Biochemist: Which surface does this minibinder cover on its target, the iron-sulfur cluster assembly protein CyaY from Betaproteobacteria?

The target sequence is: MNPNNSAVETIDDKQFYQLGSNLLHSIEVALESADDELDLDLDVERQGGNVINIRFRDKSVIVVNTQPPLHEIWVAAKSGGYHYRWAGTLAQPLWLDTKTGKELLSDLSEFASTQAGQPIKIELMK

The starting binder is: MTEEEILKELGKINDELMELYSDSAKNEGREEIADKLVKAMNIVFSLLMAVSKIVKEKKRRKQ

Computed backbone of the complex, before any changes:
């Protein structure tokens, strides 16, 4: 039996809020950088530490929000609604889709690329 | 209904709004509906945060 489950750490409410806020900040920075580089005409708006609204040139939106009671991150995109749960460690943050197991930032990059009409890559800040 | 139960119900409402947004955003001529659904999602998020603050305050006081 493996006593060390280092791939996933249980997080409490305080850690969830901090990890979620850091994730949304990374998304904001990545999109602002992409917008500066590619002239995408994005409108990126944070509502506190828990919601980010991303408006694209075609007027479509992506909404990323925290769901504190579930310790999940939810994404509303043109393609659908998606739910991600914590699956990482504090050293290696990781949010995975509860149905597909796909990684959040990889999915978000795909959603944003589709809605922007050109490739965008969203990665965690170093 | 407890604050924790209210949070769960607001999450369900938010989930339904996300699916309605996606459907509306995919259909030409539904731009106003899609815009209003985004606004509704933001209002529900605001309610979620307000209720979460109450739950967090109750936990802090008990500790």
């Amino acid at each position: 039996m493996n006593p060390n489950n280092s791939a996933v750490e249980t997080i409490d409410d305080k850690q969830f809020y901090q990890l979620g806020s850091n994730l949304l900040h990374s998304i904001e920075v990545a999109l602002e950088s992409a917008d500066d580089e590619l002239d995408l005409d994005l409108d990126v708006e944070r509502q506190g530490g828990n919601v980010i609204n991303i408006r694209f040139r075609d007027k479509s939106v992506i909404v990323v929000n925290t769901q504190p009671p579930l310790h999940e991150i939810w994404v509303a995109a043109k393609s659908g609604g998606y739910h991600y749960r914590w699956a990482g460690t504090l050293a290696q943050p990781l949010w995975l889709d509860t149905k597909t197991g796909k990684e959040l930032l990889s999915d978000l990059s795909e959603f944003a690329s589709t809605q922007a009409g050109q490739p965008i890559k969203i990665e965690l800040m170093k | 209904m407890t604050e924790e139960e209210i949070l769960k119900e607001l999450g369900k409402i938010n989930d339904e709004l996300m699916e309605l947004y996606s459907d509306s955003a995919k259909n030409e001529g539904r731009e106003e509906i899609a815009d209003k659904l985004v606004k509704a999602m933001n209002i529900v998020f605001s309610l979620l945060m307000a209720v979460s603050k109450i739950v967090k305050e109750k936990k802090r006081r008990k500790q």

Structural biologist: Its two helices lie across the target's beta sheet. The first covers target W74, A76 and the loop at K78 and S79, while the second runs over target V51, N53 and N65. Every structure and binding effect we discuss is computed rather than measured.

Biochemist: What happens with K26R and N42K in the binder?

Structural biologist: Predicted affinity holds about level, so the start remains the running best. R26 hydrogen-bonds to the target backbone at K78 instead of S79. K42 trades a hydrogen bond with target N53 for a salt bridge to target E45 and a backbone hydrogen bond with target Q47. Binder M41 and M49 lose some packing, so gains and losses may cancel.

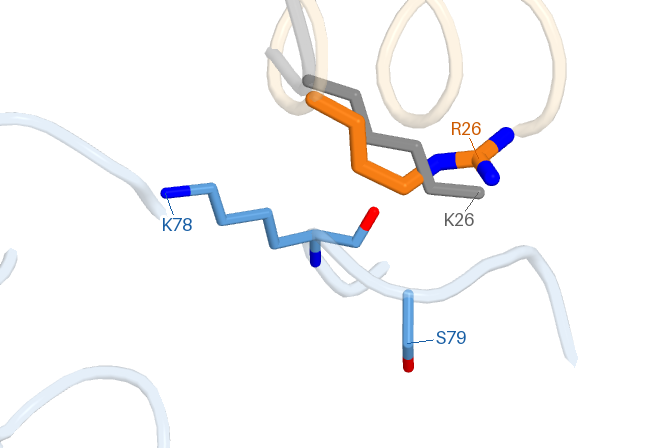
K26R beside target K78 and S79, with the old side chain gray, the new one orange and target residues blue. The close-ups each come from a single predicted structure, whose polar contacts are dashed; a bond that most other predictions lack is treated as absent in the text.

Biochemist: And K26R paired with S52T?

Structural biologist: Predicted affinity rises, and both mutations enter the running best. Here R26 hydrogen-bonds to the target backbone at both K78 and S79, as arginine's several donors allow, whereas lysine bonded only to S79. T52 merely brushes target Y17 and P68. The extra hold on the loop may help, but neither mutation is tested alone.

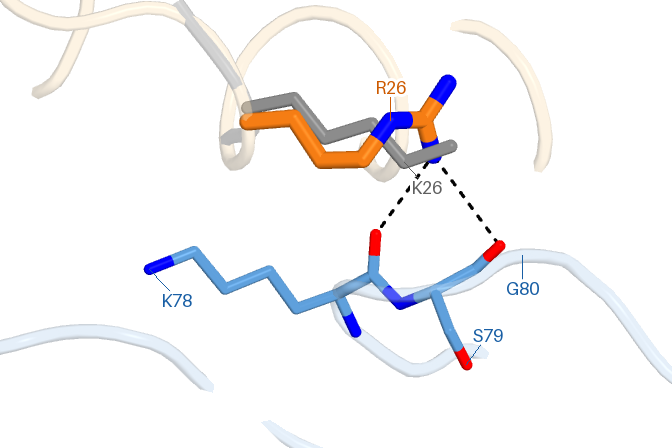
K26R with target K78, S79 and G80.

Biochemist: How does M18L fare on that background?

Structural biologist: It makes predicted affinity fall, so M18 stays. Leucine meets the same target residues, W74, A76 and G81, so the contacts alone don't explain the loss. Perhaps flexible, unbranched methionine fits this patch more closely.

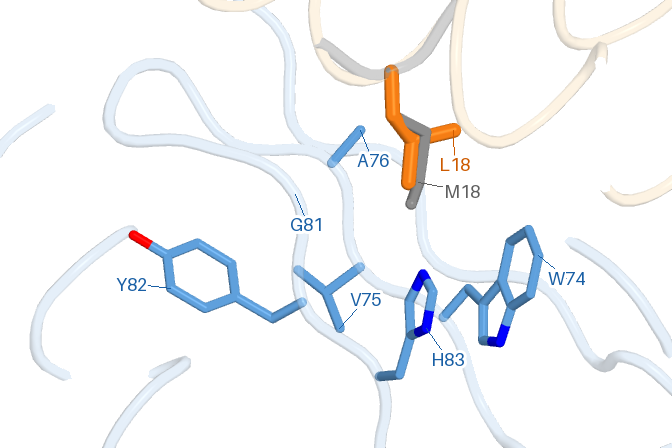
M18L among target W74, A76 and G81.

Biochemist: What about M41R, F45L and L48F together?

Structural biologist: Predicted affinity falls sharply. R41 gives up packing against target A76 for a hydrogen bond to N65. Where F45 spanned target N50, V51, N65 and T66, leucine retains only N65, while F48 settles against target Q67. Binder M18 also loses target W74. Reduced packing is a plausible cause, though the blame cannot be divided.

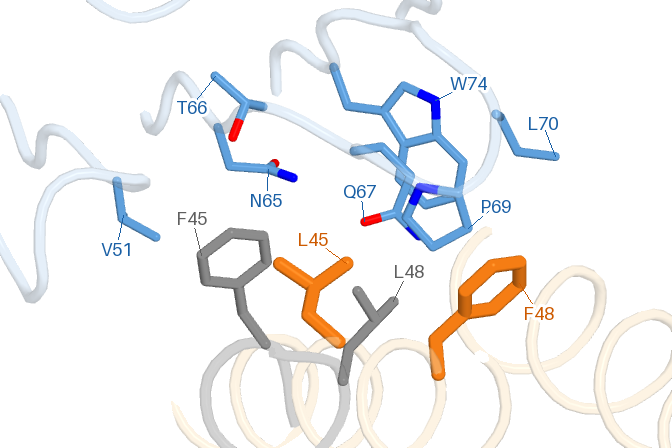
F45L and L48F near target V51, N65, T66 and Q67.

Biochemist: What does Y21E do?

Structural biologist: There is a large fall in predicted affinity. The tyrosine rests on target V61 and A77 and hydrogen-bonds to the V61 backbone. With glutamate, the binder cannot be placed reliably, so its contacts are unknown. A charged group is probably a poor substitute for a ring on this nonpolar patch.

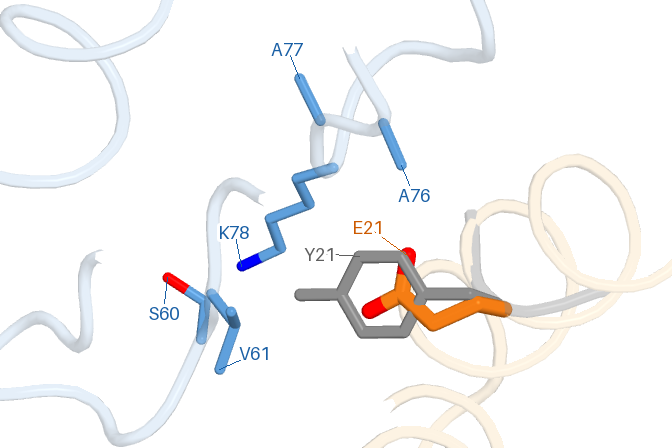
Y21E laid onto the earlier design's pose, near target V61, A76 and A77.

Biochemist: Suppose the variant carries M18G and L48P.

Structural biologist: Predicted affinity falls a long way. Neither new residue keeps a stable contact, so methionine's packing against target W74, A76 and G81 disappears. L48 only grazed the target, but proline and glycine both tend to destabilize helices, so the binder's fold may suffer too.

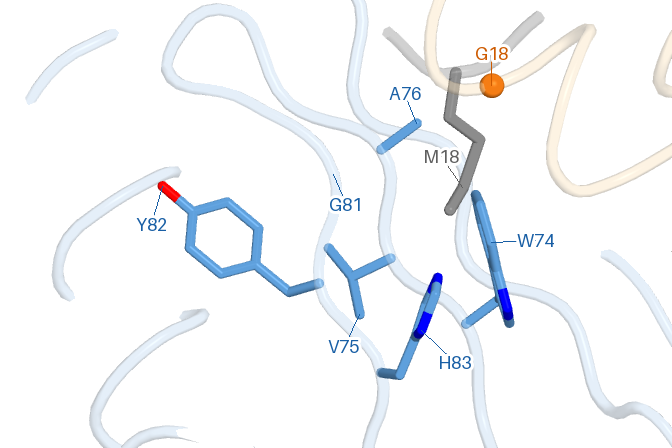
M18G opposite target W74, A76 and G81.

Biochemist: How do N14R, D15Y and L48M compare with the running best?

Structural biologist: With these, predicted affinity falls steeply. R14 gains a hydrogen bond to target N65, and M48 leans on target Q67. However, D15 lay against target W74 and hydrogen-bonded to H83, whereas Y15 only packs against that histidine. Losing the aspartate's interactions might outweigh the additions, though this variant cannot isolate that.

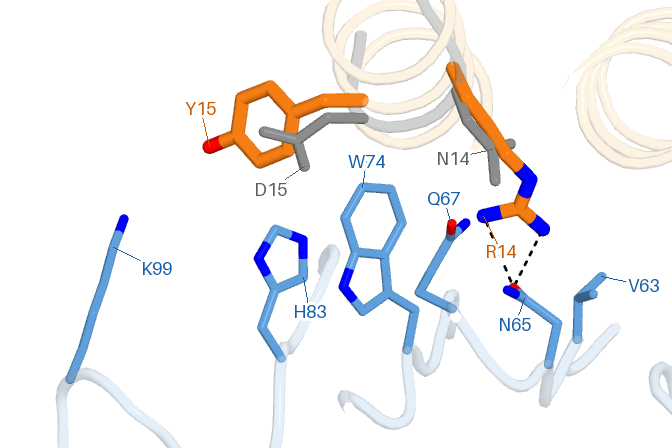
N14R and D15Y with target N65, Q67, W74 and H83.

Biochemist: And N42H by itself?

Structural biologist: Predicted affinity falls. Asparagine hydrogen-bonds to target N53, while histidine both bonds to and packs against target Q47 and N53. The richer contacts don't account for the result. Possibly the larger ring costs more to accommodate and strip of water than it returns.

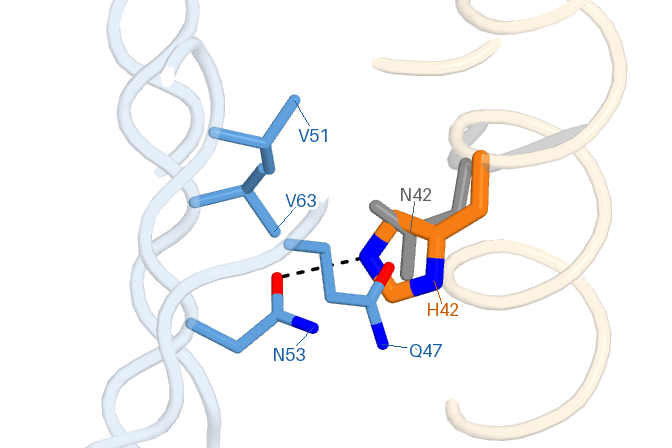
N42H beside target Q47 and N53.

Biochemist: What comes of L7M, Y21F and L48F?

Structural biologist: A large fall in predicted affinity. M7 keeps leucine's contact with target P69, and F48 presses on target P68 and P69. F21 loses the hydrogen bond to target V61 but retains its packing and adds target A76. Binder N42 also loses its bond to target N53. Any of these changes could contribute.

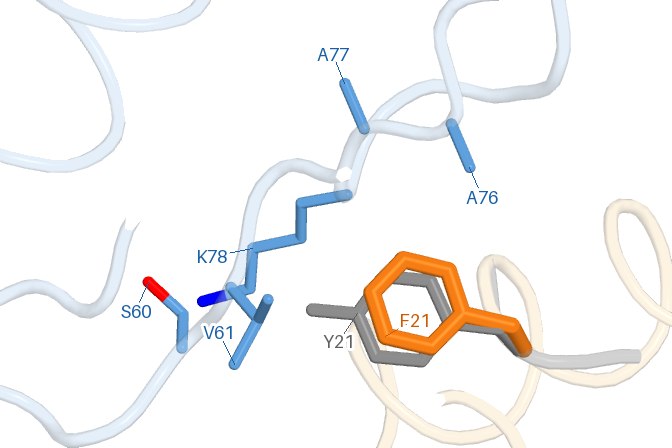
Y21F near target V61, A76 and A77.

Biochemist: What if the only mutation is Y21M?

Structural biologist: Predicted affinity falls heavily. Methionine reaches target A76 but loses the packing against target V61 and A77, along with the backbone hydrogen bond. Binder M41 shifts from target A76 to V63. Being hydrophobic is apparently not enough at position 21.

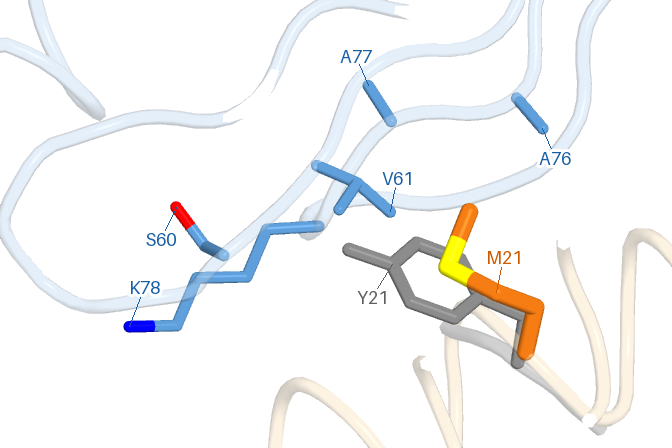
Y21M with target V61, A76 and A77.

Biochemist: How about D15I, M18F and F45W?

Structural biologist: Predicted affinity falls far below that of the running best. I15 touches target W74 and H83 but cannot make aspartate's hydrogen bond. F18 adds target V75 to methionine's partners, and W45 hydrogen-bonds to the backbone of target T66. Contacts remain plentiful, so the cause is unclear, though the lost polar bond or excess bulk could matter.

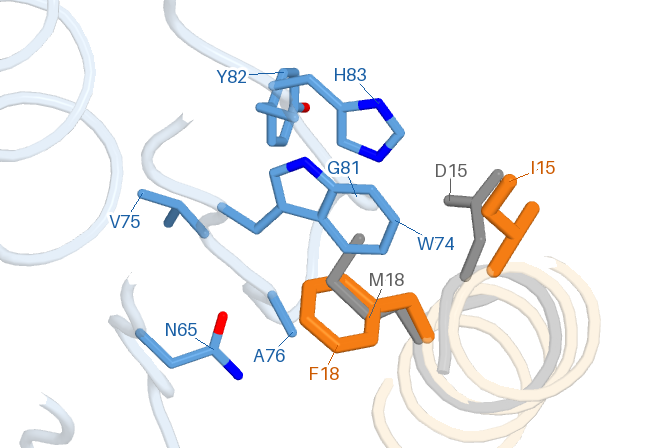
M18F and D15I against target W74, V75, A76 and H83.

Biochemist: What is the effect of N14H?

Structural biologist: Predicted affinity rises, and N14H joins K26R and S52T in the running best. Asparagine only skimmed target N65, Q67 and W74, whereas histidine packs against W74. Contact between the two rings likely supplies the gain, even though binder R26 loses its hydrogen bond to target S79.

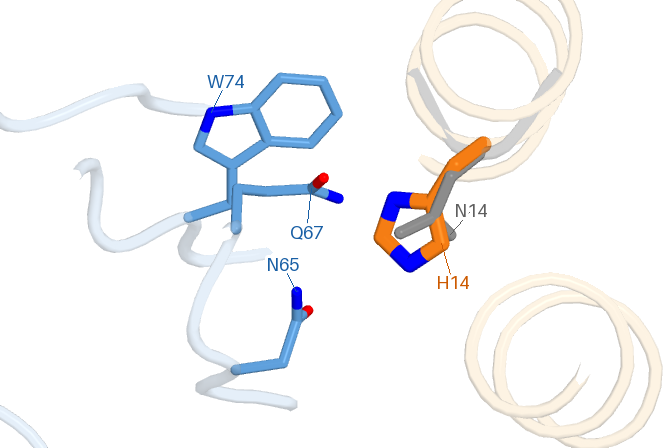
N14H beside target N65, Q67 and W74.

Biochemist: From there, what do D15Y, M18A and A25W give?

Structural biologist: They give a steep fall in predicted affinity. Y15 hydrogen-bonds to target K99 instead of H83, and little A18 loses target W74 and scarcely reaches A76 and G81. W25 spreads over target K59, S60 and K78, while binder R26 loses its hold on K78. The new peripheral contacts seem unable to repay these combined losses.

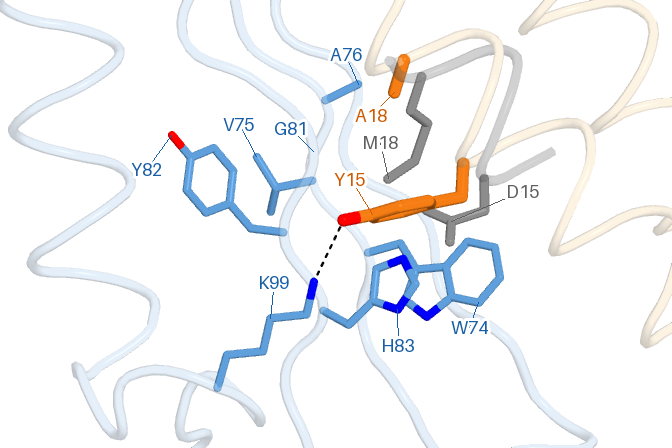
M18A and D15Y near target W74, A76, G81, H83 and K99.

Biochemist: And F45V?

Structural biologist: Predicted affinity is essentially unchanged, and the running best keeps F45. Valine holds on to target V51 and N65 but lets go of N50 and T66. Binder M49 picks up target N50, and binder V38 gains target V63, which may compensate for the smaller side chain.

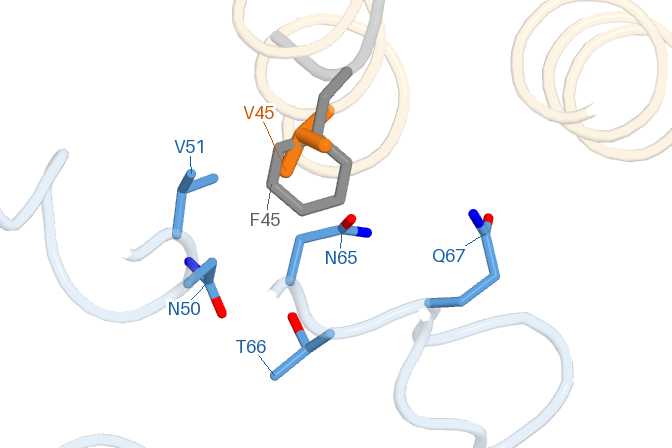
F45V among target N50, V51, N65 and T66.

Biochemist: Where do D15L, Y21I and M49I lead?

Structural biologist: Predicted affinity falls greatly. No dependable binding arrangement emerges, so I can't describe new contacts. The replaced residues engaged target W74 and H83, V61 and A77, and P68, respectively. Removing the ring at binder position 21 fits the earlier losses there, but the other mutations may share responsibility.

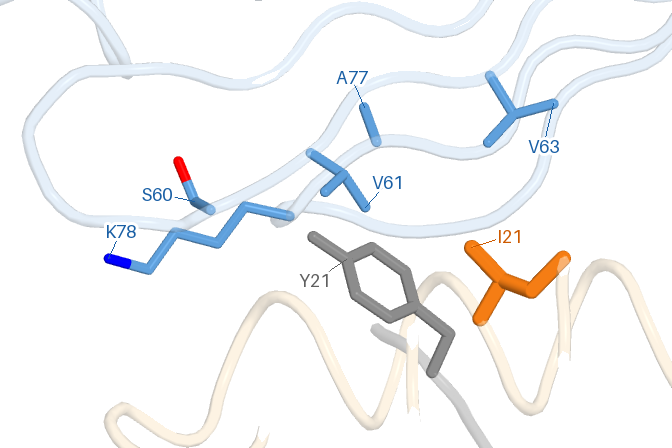
Y21I with target V61, V63 and A77.

Biochemist: What does A25D do alone?

Structural biologist: It brings a sharp fall in predicted affinity. Aspartate keeps alanine's packing against target K78 and adds a salt bridge, but binder R26 loses both its packing and its backbone hydrogen bond there. An exposed salt bridge often yields little, and this one may displace a more useful interaction.

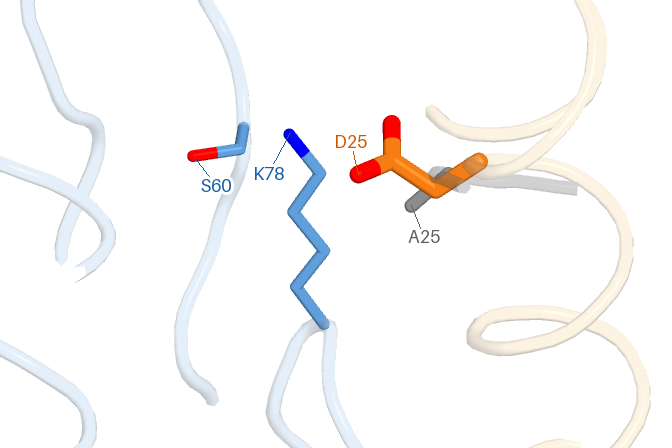
A25D beside target S60 and K78.

Biochemist: How does the variant with G11L, F45H and V55A do?

Structural biologist: Its predicted affinity rises, and all three mutations pass into the running best. G11 hardly reached target W74, whereas leucine nestles against target Q67, L70 and W74 and generally suits a helix better. H45 retains packing with target N50, V51 and N65 and hydrogen-bonds to the T66 backbone. Binder position 55 has no lasting contact either way, while binder H14 gains a bond to target N65. Both packing and polar pairing could help, but their shares are unresolved.

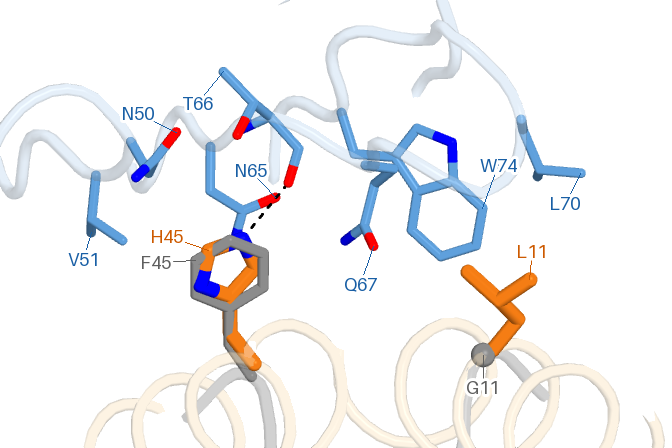
F45H and G11L with target N65, T66, Q67, L70 and W74.

Biochemist: And Y21F on its own?

Structural biologist: Predicted affinity stays about the same, so Y21 is retained. Phenylalanine loses the hydrogen bond to the target backbone but still covers target V61 and A77, and adds A76. Given the losses with glutamate and methionine, the ring appears to matter more than the hydroxyl. This also suggests Y21F alone did not cause the fall seen with L7M and L48F, although the background differs.

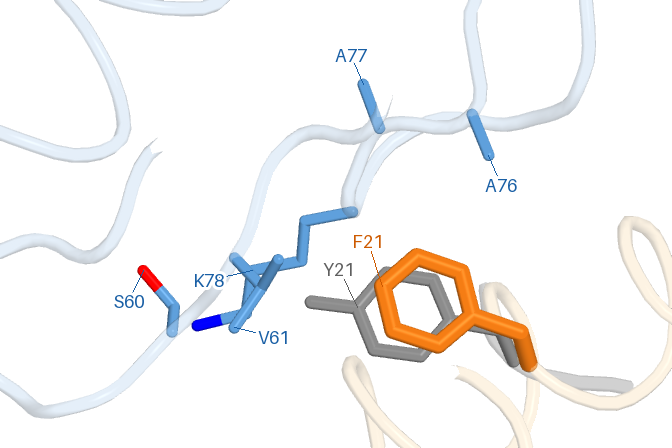
Y21F against target V61, A76 and A77.

Biochemist: Which design comes out best overall?

Structural biologist: The one carrying G11L, N14H, K26R, F45H, S52T and V55A, with a confidently modelled interface and predicted affinity far above the start.

Its sequence is: MTEEEILKELLKIHDELMELYSDSARNEGREEIADKLVKAMNIVHSLLMAVTKIAKEKKRRKQ

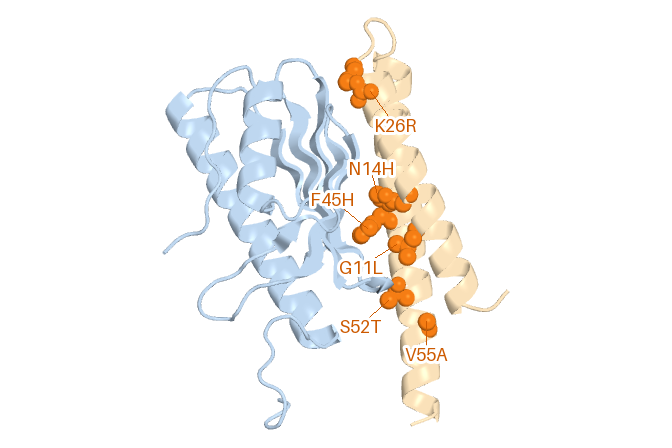
The whole final complex, with the target pale blue, the binder pale orange and side chains that differ from the start as orange spheres.

Biochemist: So what does this target want from a binder?

Structural biologist: The predictions favor a first helix that surrounds target W74, with histidine at binder position 14 and flexible methionine at 18. Leucine at 11 and an aspartate at 15 that bonds to target H83 complete that patch, though their support comes from combined mutations. Binder position 21 needs an aromatic ring over target V61 and A77, while alanine at 25 leaves arginine at 26 free to hold the target loop's backbone.

On the second helix, the predictions prefer asparagine to histidine at 42, facing target N53. Position 45 accepts phenylalanine, valine or histidine, each covering target V51 and N65. They argue against shrinking or branching binder M18, removing the ring at 21, putting aspartate at 25 or introducing helix breakers. Extra contacts alone do not ensure higher predicted affinity, especially when established ones are lost.